# Side-chain swaps in a minibinder against a Rufibacter STAS/SEC14 domain protein

A tyrosine in a loop of the target, close to a histidine and a lysine, marks one side of the binding site. The target is a STAS/SEC14 domain-containing protein from Rufibacter, and the site combines this loop with a helical stretch carrying leucine, phenylalanine and acidic residues. All structures and binding effects described here are computed, and none has been measured.

Target sequence: MPLQERNKKHMDPTYLHFTNSLGRRYCVVRYIKSNQLLNLIWQGTASEESIKEVREGVLQLLRSYPCTAILDDTQKLFHGPSAILFELTEADWNFKVADLGVARIAHVLNPNAEVPGVIPAKHGYPEVGYFTHHMDALEWLNRKSA

Starting binder sequence: SYEAVKKMMLAAGEEPRTKTFKDGDVDVTVTAKNNTVTVTLTLGGKSETVAADVPAMDEPAVDYILDVIKQLVRFFRRKVRKQ

Modelled complex:
């Protein structure tokens, strides 16, 4: 009978868990259908390789579940890259998620972080905002475009 | 200027192309080769360098990267002045 795979085999396709080699969950990705929102919640530390795994998981999820918004909550992520240096290295990924329908990405930073300014949308690229409070990010994602 | 960097990036190919200019007190050096952009910011003897790939070095990608660079400059300036 069935030996259960130990990794991701029983996953709800709208709900992804990412664990490190110590079994610690460092990111959860949830699709919120009512808002067409993909919610990423980080905790602890994440290596560059772990971040790439989440990025790829998000792309796979977006192919099946249309989203207009990503809420990237890094409030509990320790020792991650600085938001603005991370954003430059994200340009290719931002293009790919926008190609799959994402119009806005909100990053919720550690409350003590320096907050970059909004990066306006361009053709093929999403609008990107940075916040230190979850509710401000959610309000920004939910406002209507003019 | 940012306009000169835009023209350089749109012309990028296998040979690296580099422009340096000032945004206020920050020296900004941008190098473009194929679909890779490298940015070096310098202020007060401190420097930071970052590189990124774009899907294509076309006008939407270049405009997006230039907006990111402007934010990088503002963030870097604040960071250096706090030290």
């Amino acid at each position: 009978m069935p030996l259960q795979e130990r990794n991701k085999k029983h996953m709800d396709p709208t709900y992804l868990h990412f664990t490190n080699s110590l079994g610690r969950r460092y990111c959860v990705v949830r699709y919120i259908k009512s808002n067409q929102l993909l919610n990423l919640i980080w905790q602890g530390t994440a290596s560059e390789e772990s971040i790439k795994e989440v990025r790829e998981g998000v792309l796979q999820l977006l192919r099946s579940y249309p989203c207009t918004a990503i809420l990237d909550d890094t409030q509990k992520l320790f020792h991650g890259p600085s938001a603005i240096l991370f954003e430059l290295t994200e340009a290719d990924w931002n293009f790919k998620v926008a190609d799959l329908g994402v119009a806005r990405i909100a990053h919720v930073l550690n409350p003590n972080a320096e907050v970059p300014g909004v990066i306006p949308a361009k053709h093929g690229y999403p609008e990107v905002g940075y916040f230190t409070h979850h509710m401000d990010a959610l309000e920004w994602l939910n406002r209507k475009s003019a | 200027s940012y306009e000169a960097v835009k023209k350089m990036m749109l012309a990028a190919g296998e040979e690296p192309r580099t422009k340096t200019f000032k945004d206020g007190d920050v020296d900004v050096t941008v190098t473009a080769k194929n679909n890779t952009v490298t940015v070096t910011l310098t202020l007060g003897g401190k420097s930071e360098t970052v590189a990124a790939d774009v899907p294509a070095m076309d006008e939407p990608a270049v405009d997006y990267i230039l907006d990111v660079i402007k934010q990088l400059v503002r963030f870097f300036r604040r960071k250096v002045r706090k030290q």

The binder has 83 residues, so every residue numbered 84 or higher below belongs to the target. Lower numbers belong to the binder unless marked otherwise.

In the starting model, the binder's second helix supplies most of the interface. Its early turns meet target Lys122, His123 and Tyr125, its middle lies against Leu88, Gly117 and Ile119, and its far end forms salt bridges with Glu114. The binder's third and fourth strands add further contact with Leu88. Each mutant is compared with the parent, meaning the best design up to that point.

## Pro55Tyr, Ala61Met and Ile65Thr

Taken together, these swaps are predicted to make binding much weaker. In the parent, loop residue Pro55 rests against target Phe95, while Ala61 and Ile65 on the second helix meet Tyr125 and Leu88. The mutant cannot be placed reliably on the target, so its contacts are unknown. Two small side chains grow and a hydrophobic one becomes polar, and any of these changes could disturb the fit. The parent is kept.

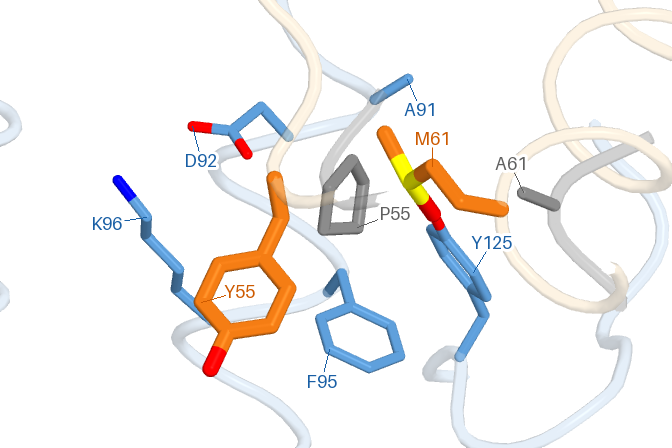
Pro55Tyr and Ala61Met near target Asp92, Phe95 and Tyr125, with old side chains in gray, new ones in orange and target residues in blue. Only one of the repeated predictions is pictured each time, with dashes for its possible hydrogen bonds; only those that persist from model to model count as bonds in the text.

## Ala52Arg, Pro60Glu and Leu72Val

If these three swaps are made, the binder is expected to bind less well. Ala52, on the fourth strand, touches target Leu88 in the parent. On the second helix, Pro60 meets His123 and Leu72 covers Ile84, Leu85 and Leu88. No dependable pose emerges for the mutant. Arginine brings bulk and charge to a hydrophobic patch, and valine has less reach than leucine, but the effects cannot be separated. None of the swaps is retained.

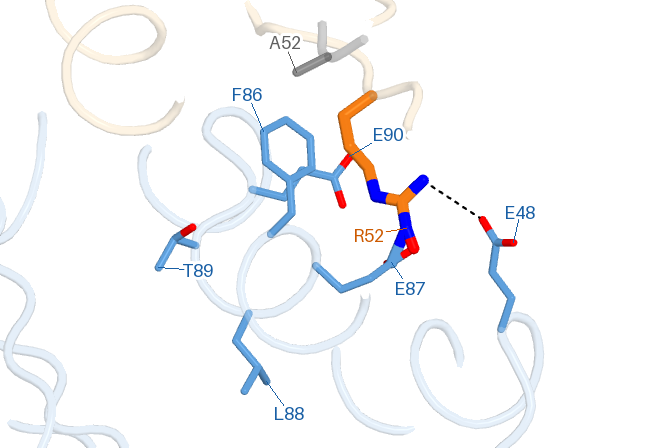
Ala52Arg beside target Glu87, Leu88 and Thr89.

## Glu48Lys, Asp67Tyr and Val68Ile

The predicted effect of this set on affinity is detrimental. Binder Glu48, on the fourth strand, only grazes target Leu85. On the second helix, Asp67 lies against Pro120 and forms a salt bridge with Lys122, while Val68 touches Leu88 and Ile119. The mutant's position on the target is uncertain. Tyrosine cannot supply the negative charge that pairs with Lys122, which is a plausible cost, although the other swaps may contribute. The parent stands.

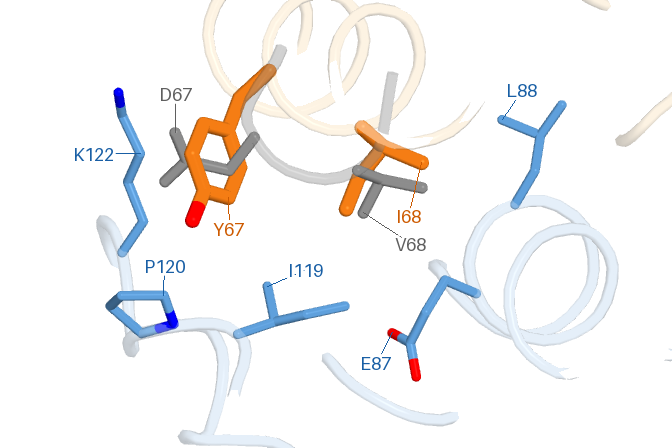
Asp67Tyr and Val68Ile among target Leu88, Ile119, Pro120 and Lys122.

## Ala61Val, Tyr64Asn and Ile65Leu

For this combination, the computed verdict on binding is strongly unfavorable. All three positions lie on the second helix. Ala61 and Ile65 contact target Tyr125 and Leu88, and Tyr64 lies against Ile119, Lys122 and Tyr125 while hydrogen bonding to Glu87 and Asn94. The mutant has no trustworthy pose. Asparagine lacks both the ring and the reach of tyrosine, making it the likeliest cause, though it is not tested alone. The swaps are discarded.

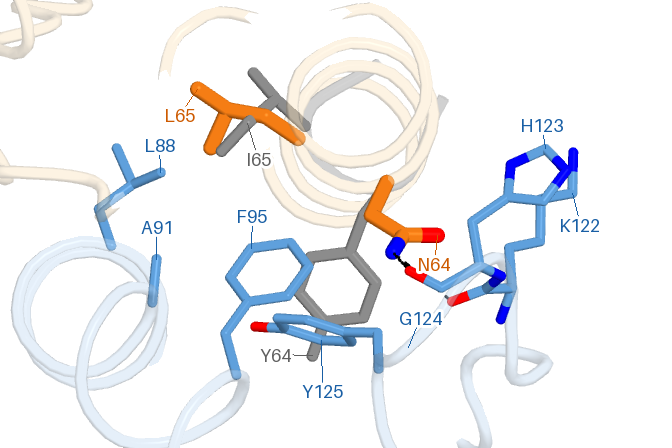
Tyr64Asn and Ile65Leu near target Leu88, Ala91, Lys122 and Tyr125.

## Gln71Asp

Given Gln71Asp, the model expects greatly diminished binding. Gln71, midway along the second helix, touches target Ile84 and Gly117 and hydrogen bonds to the Gly117 backbone. With aspartate there, the binder finds no convincing placement. An amide can donate a hydrogen bond to a backbone carbonyl, whereas a carboxylate ordinarily cannot and is costly to shield from water. That difference may explain the loss. Glutamine stays in the parent.

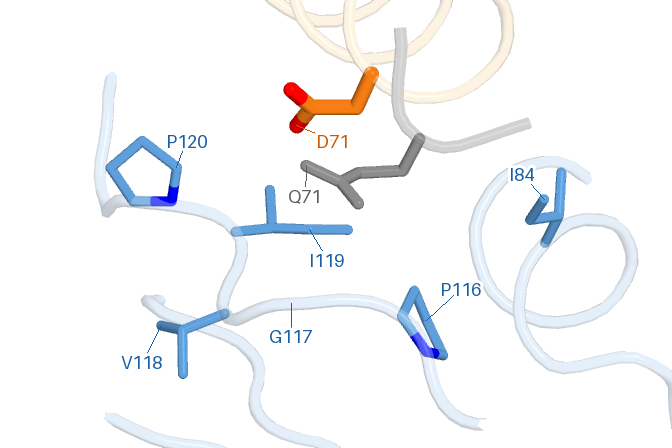
Gln71Asp beside target Ile84, Pro116, Gly117 and Ile119.

## Gln71Asn

Taken alone, Gln71Asn is predicted to give tighter binding than the parent. Asparagine keeps the hydrogen bond to the target Gly117 backbone and gives up Ile84, settling against Pro116, Gly117 and Ile119. Elsewhere, binder Pro55 gains contact with Asp92 and Val68 loses Ile119.

The shorter amide appears to fit this target loop more closely. Because asparagine and aspartate are nearly the same size, their opposite outcomes point to charge and hydrogen bonding as the deciding properties. This mutant becomes the parent.

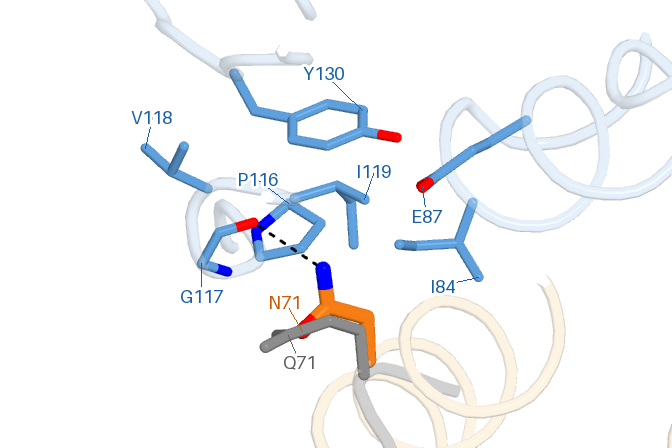
Gln71Asn against target Pro116, Gly117 and Ile119.

## Met8Leu, Met9Leu and Ala51Thr

With these swaps, the binder is expected to bind the target less well. Positions 8 and 9, on the first helix, make no lasting target contact before or after the change. Position 51, on the fourth strand, brushes Thr89 as either residue. Binder Ile65 loses its contact with Leu88, perhaps through a shift in the binder's own packing, but the contacts at the swapped positions do not explain the result. The parent is unchanged.

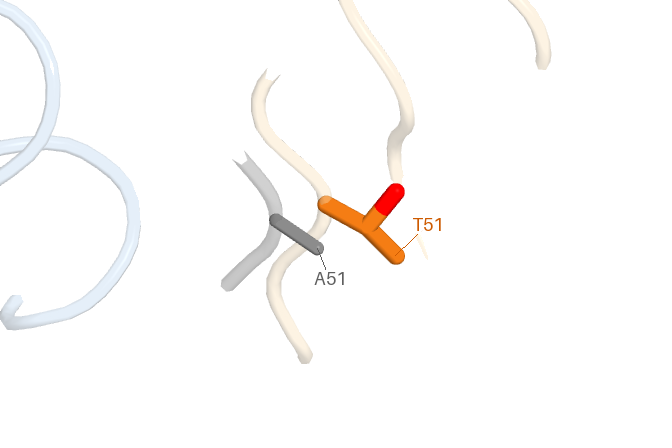
Ala51Thr on the binder, with no target residue close enough to be drawn.

## Ala52Gly

No appreciable effect on affinity is expected from Ala52Gly. The parent's alanine rests against target Leu88 and Thr89, and glycine only skims them. The Pro55 contact with Asp92 also disappears, as does a hydrogen bond from Arg78 to the Val115 backbone. The methyl group and these contacts seem to contribute little. With no gain, the swap is not adopted here.

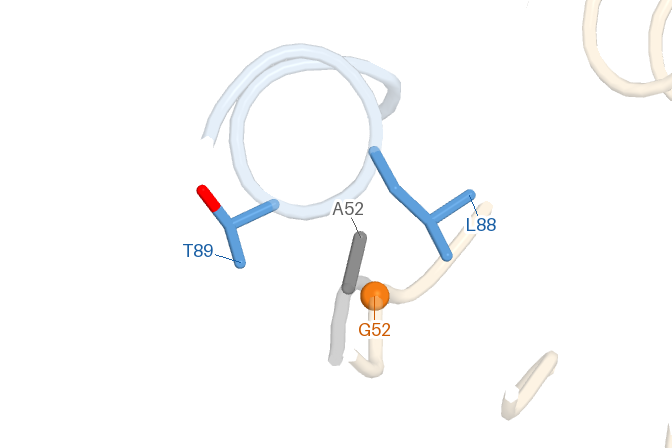
Ala52Gly next to target Leu88 and Thr89.

## Asp63Glu

For Asp63Glu, the predicted binding verdict is neutral. This position, early in the second helix, makes only marginal contact with target Lys122 as either residue. The swap preserves the negative charge and adds one methylene group without forming a new interaction. The parent keeps its aspartate.

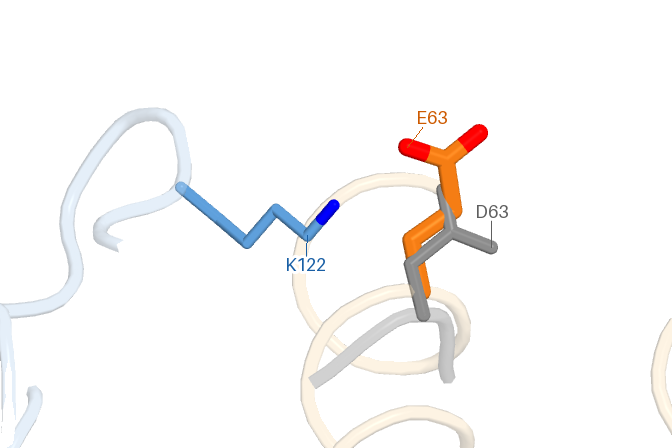
Asp63Glu near target Lys122.

## Pro60Asp

Given Pro60Asp, the model expects essentially unaltered binding. Aspartate lies against target His123 as proline does, although Pro55 loses Asp92 and Phe75 loses Glu114. Both proline and aspartate suit the first turn of a helix, which may be why the position accepts either. The swap is not carried forward.

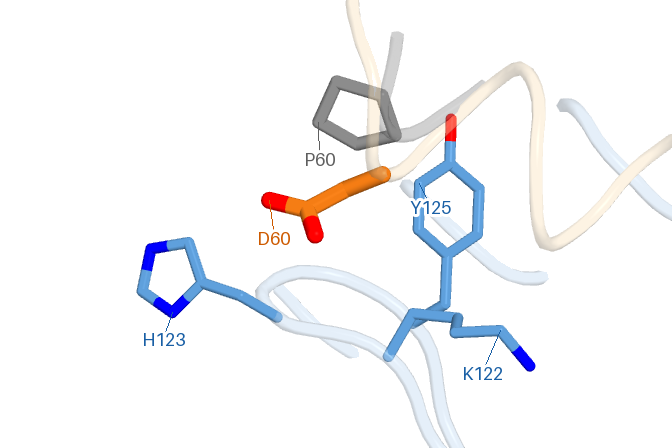
Pro60Asp near target Lys122, His123 and Tyr125.

## Arg17Lys, Asp63Glu and Val68Tyr

Taken together, these swaps are predicted to make binding much tighter. Position 17, on the first strand, has no steady contact with the target as either residue, while Glu63 now rests against Lys122. Val68 touches Glu87 and Leu88 in the parent. Its tyrosine replacement keeps Glu87, trades Leu88 for Ile119 and adds a hydrogen bond to Asn94.

Nearby, binder Tyr64 gains packing against Asn94 and a hydrogen bond to the Pro126 backbone, and Pro60 reaches Tyr125. The Ala52 contact with Thr89, the Pro55 contact with Asp92 and the Arg78 bond to Val115 are lost.

Tyrosine suits a site of mixed character, since its ring can cover isoleucine while its hydroxyl finds a polar partner. Asp63Glu alone is neutral in the same parent, so Val68Tyr is the likeliest contributor, but no mutant isolates it. All three swaps pass into the new parent.

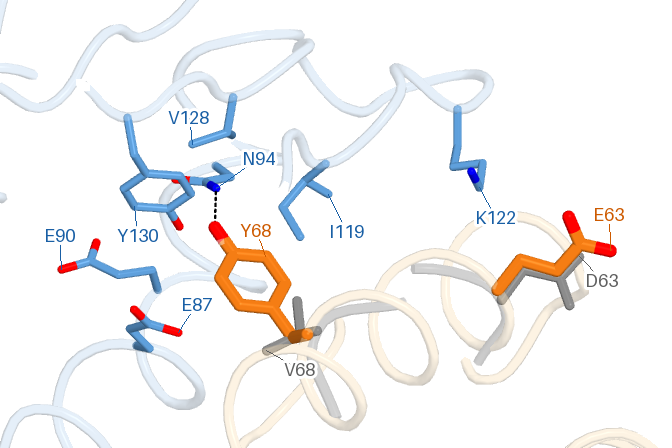
Val68Tyr and Asp63Glu with target Glu87, Glu90, Asn94, Ile119 and Lys122.

## Tyr64Arg

If Tyr64Arg is made, the binder is expected to bind far worse. In the parent, Tyr64 is surrounded by target Ala91, Asn94, Ile119, Lys122, Tyr125 and Pro126, and it hydrogen bonds to Asn94 and the Pro126 backbone. The arginine mutant cannot be docked with any certainty. Arginine is long enough, but it replaces a rigid ring with a flexible chain and brings positive charge close to Lys122. Together with the earlier asparagine mutant, this suggests that the pocket favors an aromatic ring. Tyr64 is retained.

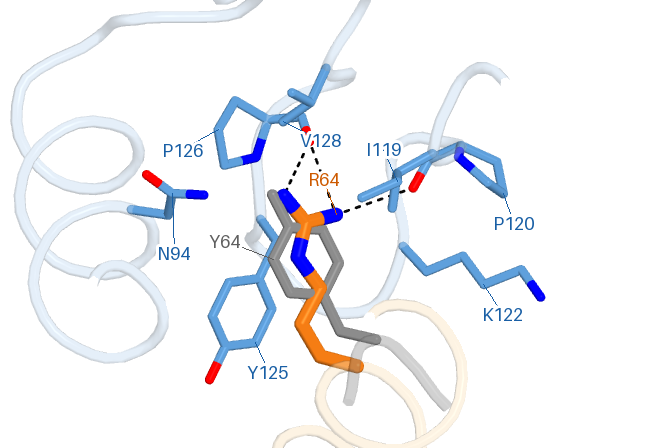
Tyr64Arg among target Asn94, Ile119, Lys122, Tyr125 and Pro126.

## Val50Tyr, Ala52Gly and Arg78Asn

The predicted effect of these swaps on affinity is beneficial. On the fourth strand, Val50 touches target Leu85 and Leu88, whereas tyrosine only brushes Leu88. Gly52 likewise loosens the contact with Leu88. Late in the second helix, Asn78 replaces the arginine's salt bridge to Glu114 with a hydrogen bond and stays in contact with that residue. Pro55 gains Tyr125, and Asp67 gains Pro120.

The swapped positions lose more contact than they gain, so they do not readily explain the improvement. The binder may sit slightly better against the target loop. Ala52Gly alone is neutral in an earlier parent, and neither of the other swaps is tested separately. All three are carried forward.

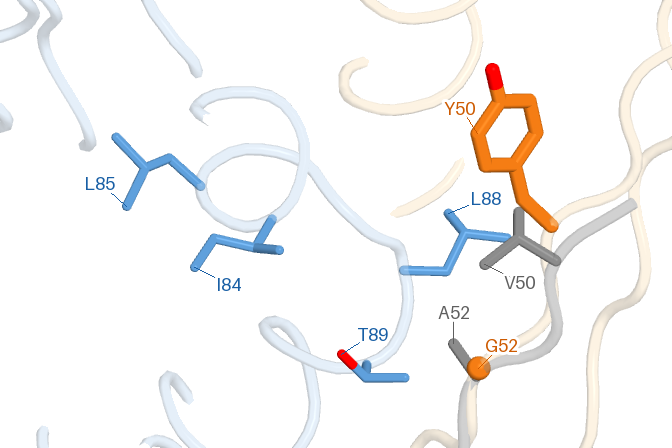
Val50Tyr and Ala52Gly near target Leu85, Leu88 and Thr89.

## Val54Asn

For Val54Asn, the computed binding verdict is strongly unfavorable. This loop position has only glancing contact with target Ala91, Asp92 and Tyr125 as either residue. The changes appear elsewhere, as binder Pro55 and Pro60 both lose Tyr125 and Glu63 loses Lys122. Valine may support the loop and the start of the second helix through hydrophobic packing that asparagine cannot provide. The parent is kept.

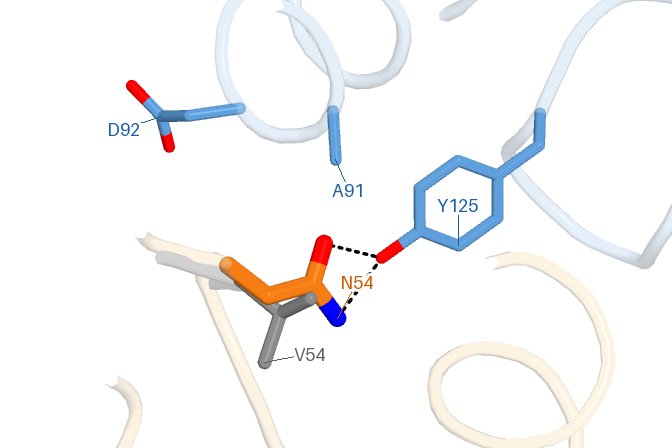
Val54Asn near target Ala91, Asp92 and Tyr125.

## Gly52Arg, Ile65Thr and Phe75Lys

Given these swaps, the model expects sharply diminished binding. In the parent, Gly52 skims target Leu88 and Thr89, Ile65 contacts Leu88, and Phe75, on the second helix, lies against Phe86. The mutant yields no reliable complex. Each swap puts a polar or charged group beside a hydrophobic target residue. Arg52 and Thr65 also occur in earlier mutants predicted to bind worse, but neither is tested alone. All three are rejected.

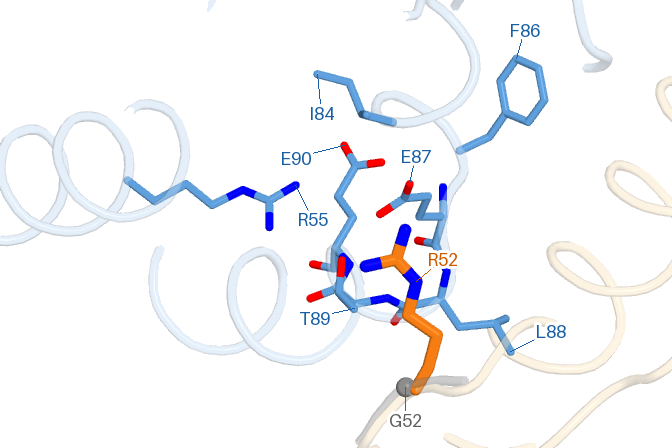
Gly52Arg, with the mutant overlaid on the earlier design's pose, near target Phe86, Leu88 and Thr89.

## Gly52Phe

Taken alone, Gly52Phe is predicted to give much weaker binding than the parent. Phenylalanine makes fuller contact with target Leu88 and Thr89 than glycine does, and binder Tyr68 gains Leu88 and a hydrogen bond to Glu87. However, Pro55 loses Tyr125, Tyr64 loses its packing against Asn94, and Ile65 loses Leu88. The ring may act as a wedge that displaces the second helix. This fits the pattern at position 52, where alanine and glycine are tolerated and both arginine mutants fare poorly. Glycine stays.

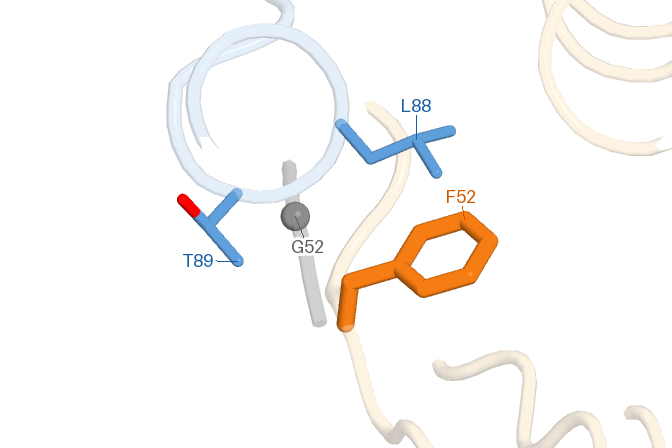
Gly52Phe against target Leu88 and Thr89.

## Asn71His

If Asn71His is made, the binder is expected to bind far less well. Histidine keeps the contacts with target Pro116 and Gly117 and adds Ile119, but its hydrogen bond goes to the backbone of Val118 instead of Gly117. Binder Asp53 gains a backbone hydrogen bond with Asp92, Tyr68 gains Leu88, and Lys82 forms a salt bridge with Glu114. Meanwhile, Tyr64 loses its packing against Asn94 and Asp67 loses Ile119.

The gains make the size of the loss hard to explain from contacts alone. The rigid ring may shift the helix from the position that a small amide allows. The parent retains Asn71.

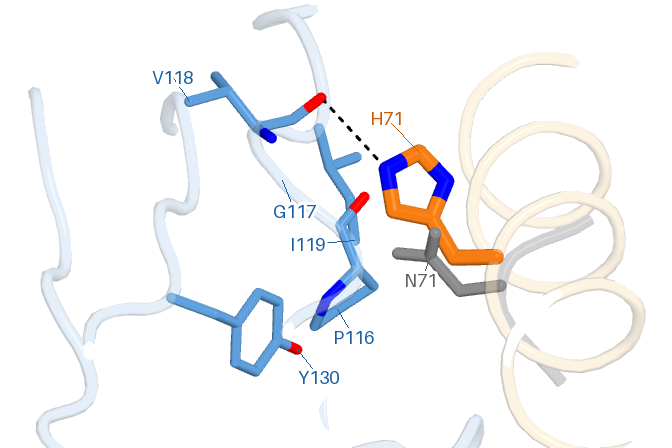
Asn71His beside target Pro116, Gly117, Val118 and Ile119.

## The resulting design

The best design overall is the parent produced by Val50Tyr, Ala52Gly and Arg78Asn, which also inherits Gln71Asn, Arg17Lys, Asp63Glu and Val68Tyr. It is predicted to bind far better than the starting design, and its interface is modelled with confidence.

Final binder sequence: SYEAVKKMMLAAGEEPKTKTFKDGDVDVTVTAKNNTVTVTLTLGGKSETYAGDVPAMDEPAVEYILDYIKNLVRFFRNKVRKQ

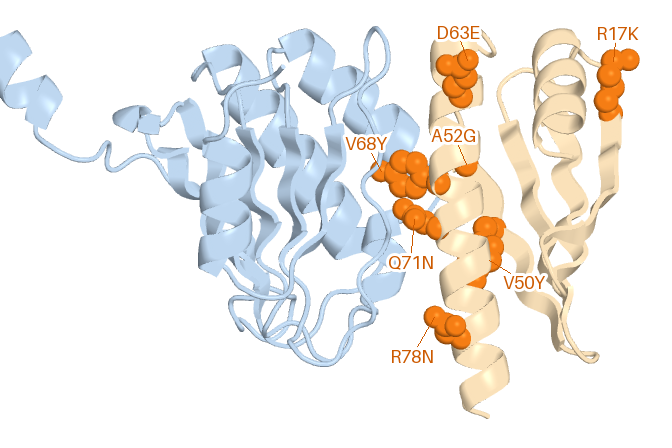
The whole final complex, with the target in pale blue, the binder in pale orange and side chains that differ from the start as orange spheres.

## What the predictions favor at this site

The predictions favor an interface carried by the binder's second helix, centered on tyrosines at positions 64 and 68. Both contact target Ile119 and hydrogen bond to Asn94. Tyr64 also bonds to the Pro126 backbone, and Tyr68 to Glu90. Position 71 is best served by a small neutral amide bonded to the Gly117 backbone, with asparagine ahead of glutamine.

Around this center, the favored design keeps acidic residues at 63 and 67 facing target Lys122, and hydrophobic Val39, Ile65, Leu72 and Phe75 against Leu88 and Phe86. Pro55, Pro60 and Ala61 surround Tyr125, with Val54 apparently supporting them. Most of these positions are changed only in combination, and Val39 not at all, so their individual requirements are less certain. Position 60 accepts aspartate, and Asn78 suffices opposite Glu114.

The predictions disfavor arginine at 64, aspartate or histidine at 71, asparagine at 54 and bulk at 52, where glycine or alanine fits. Added contacts are not enough to improve predicted binding, and the mutants that gain them while loosening Tyr64 from Asn94 fare much worse.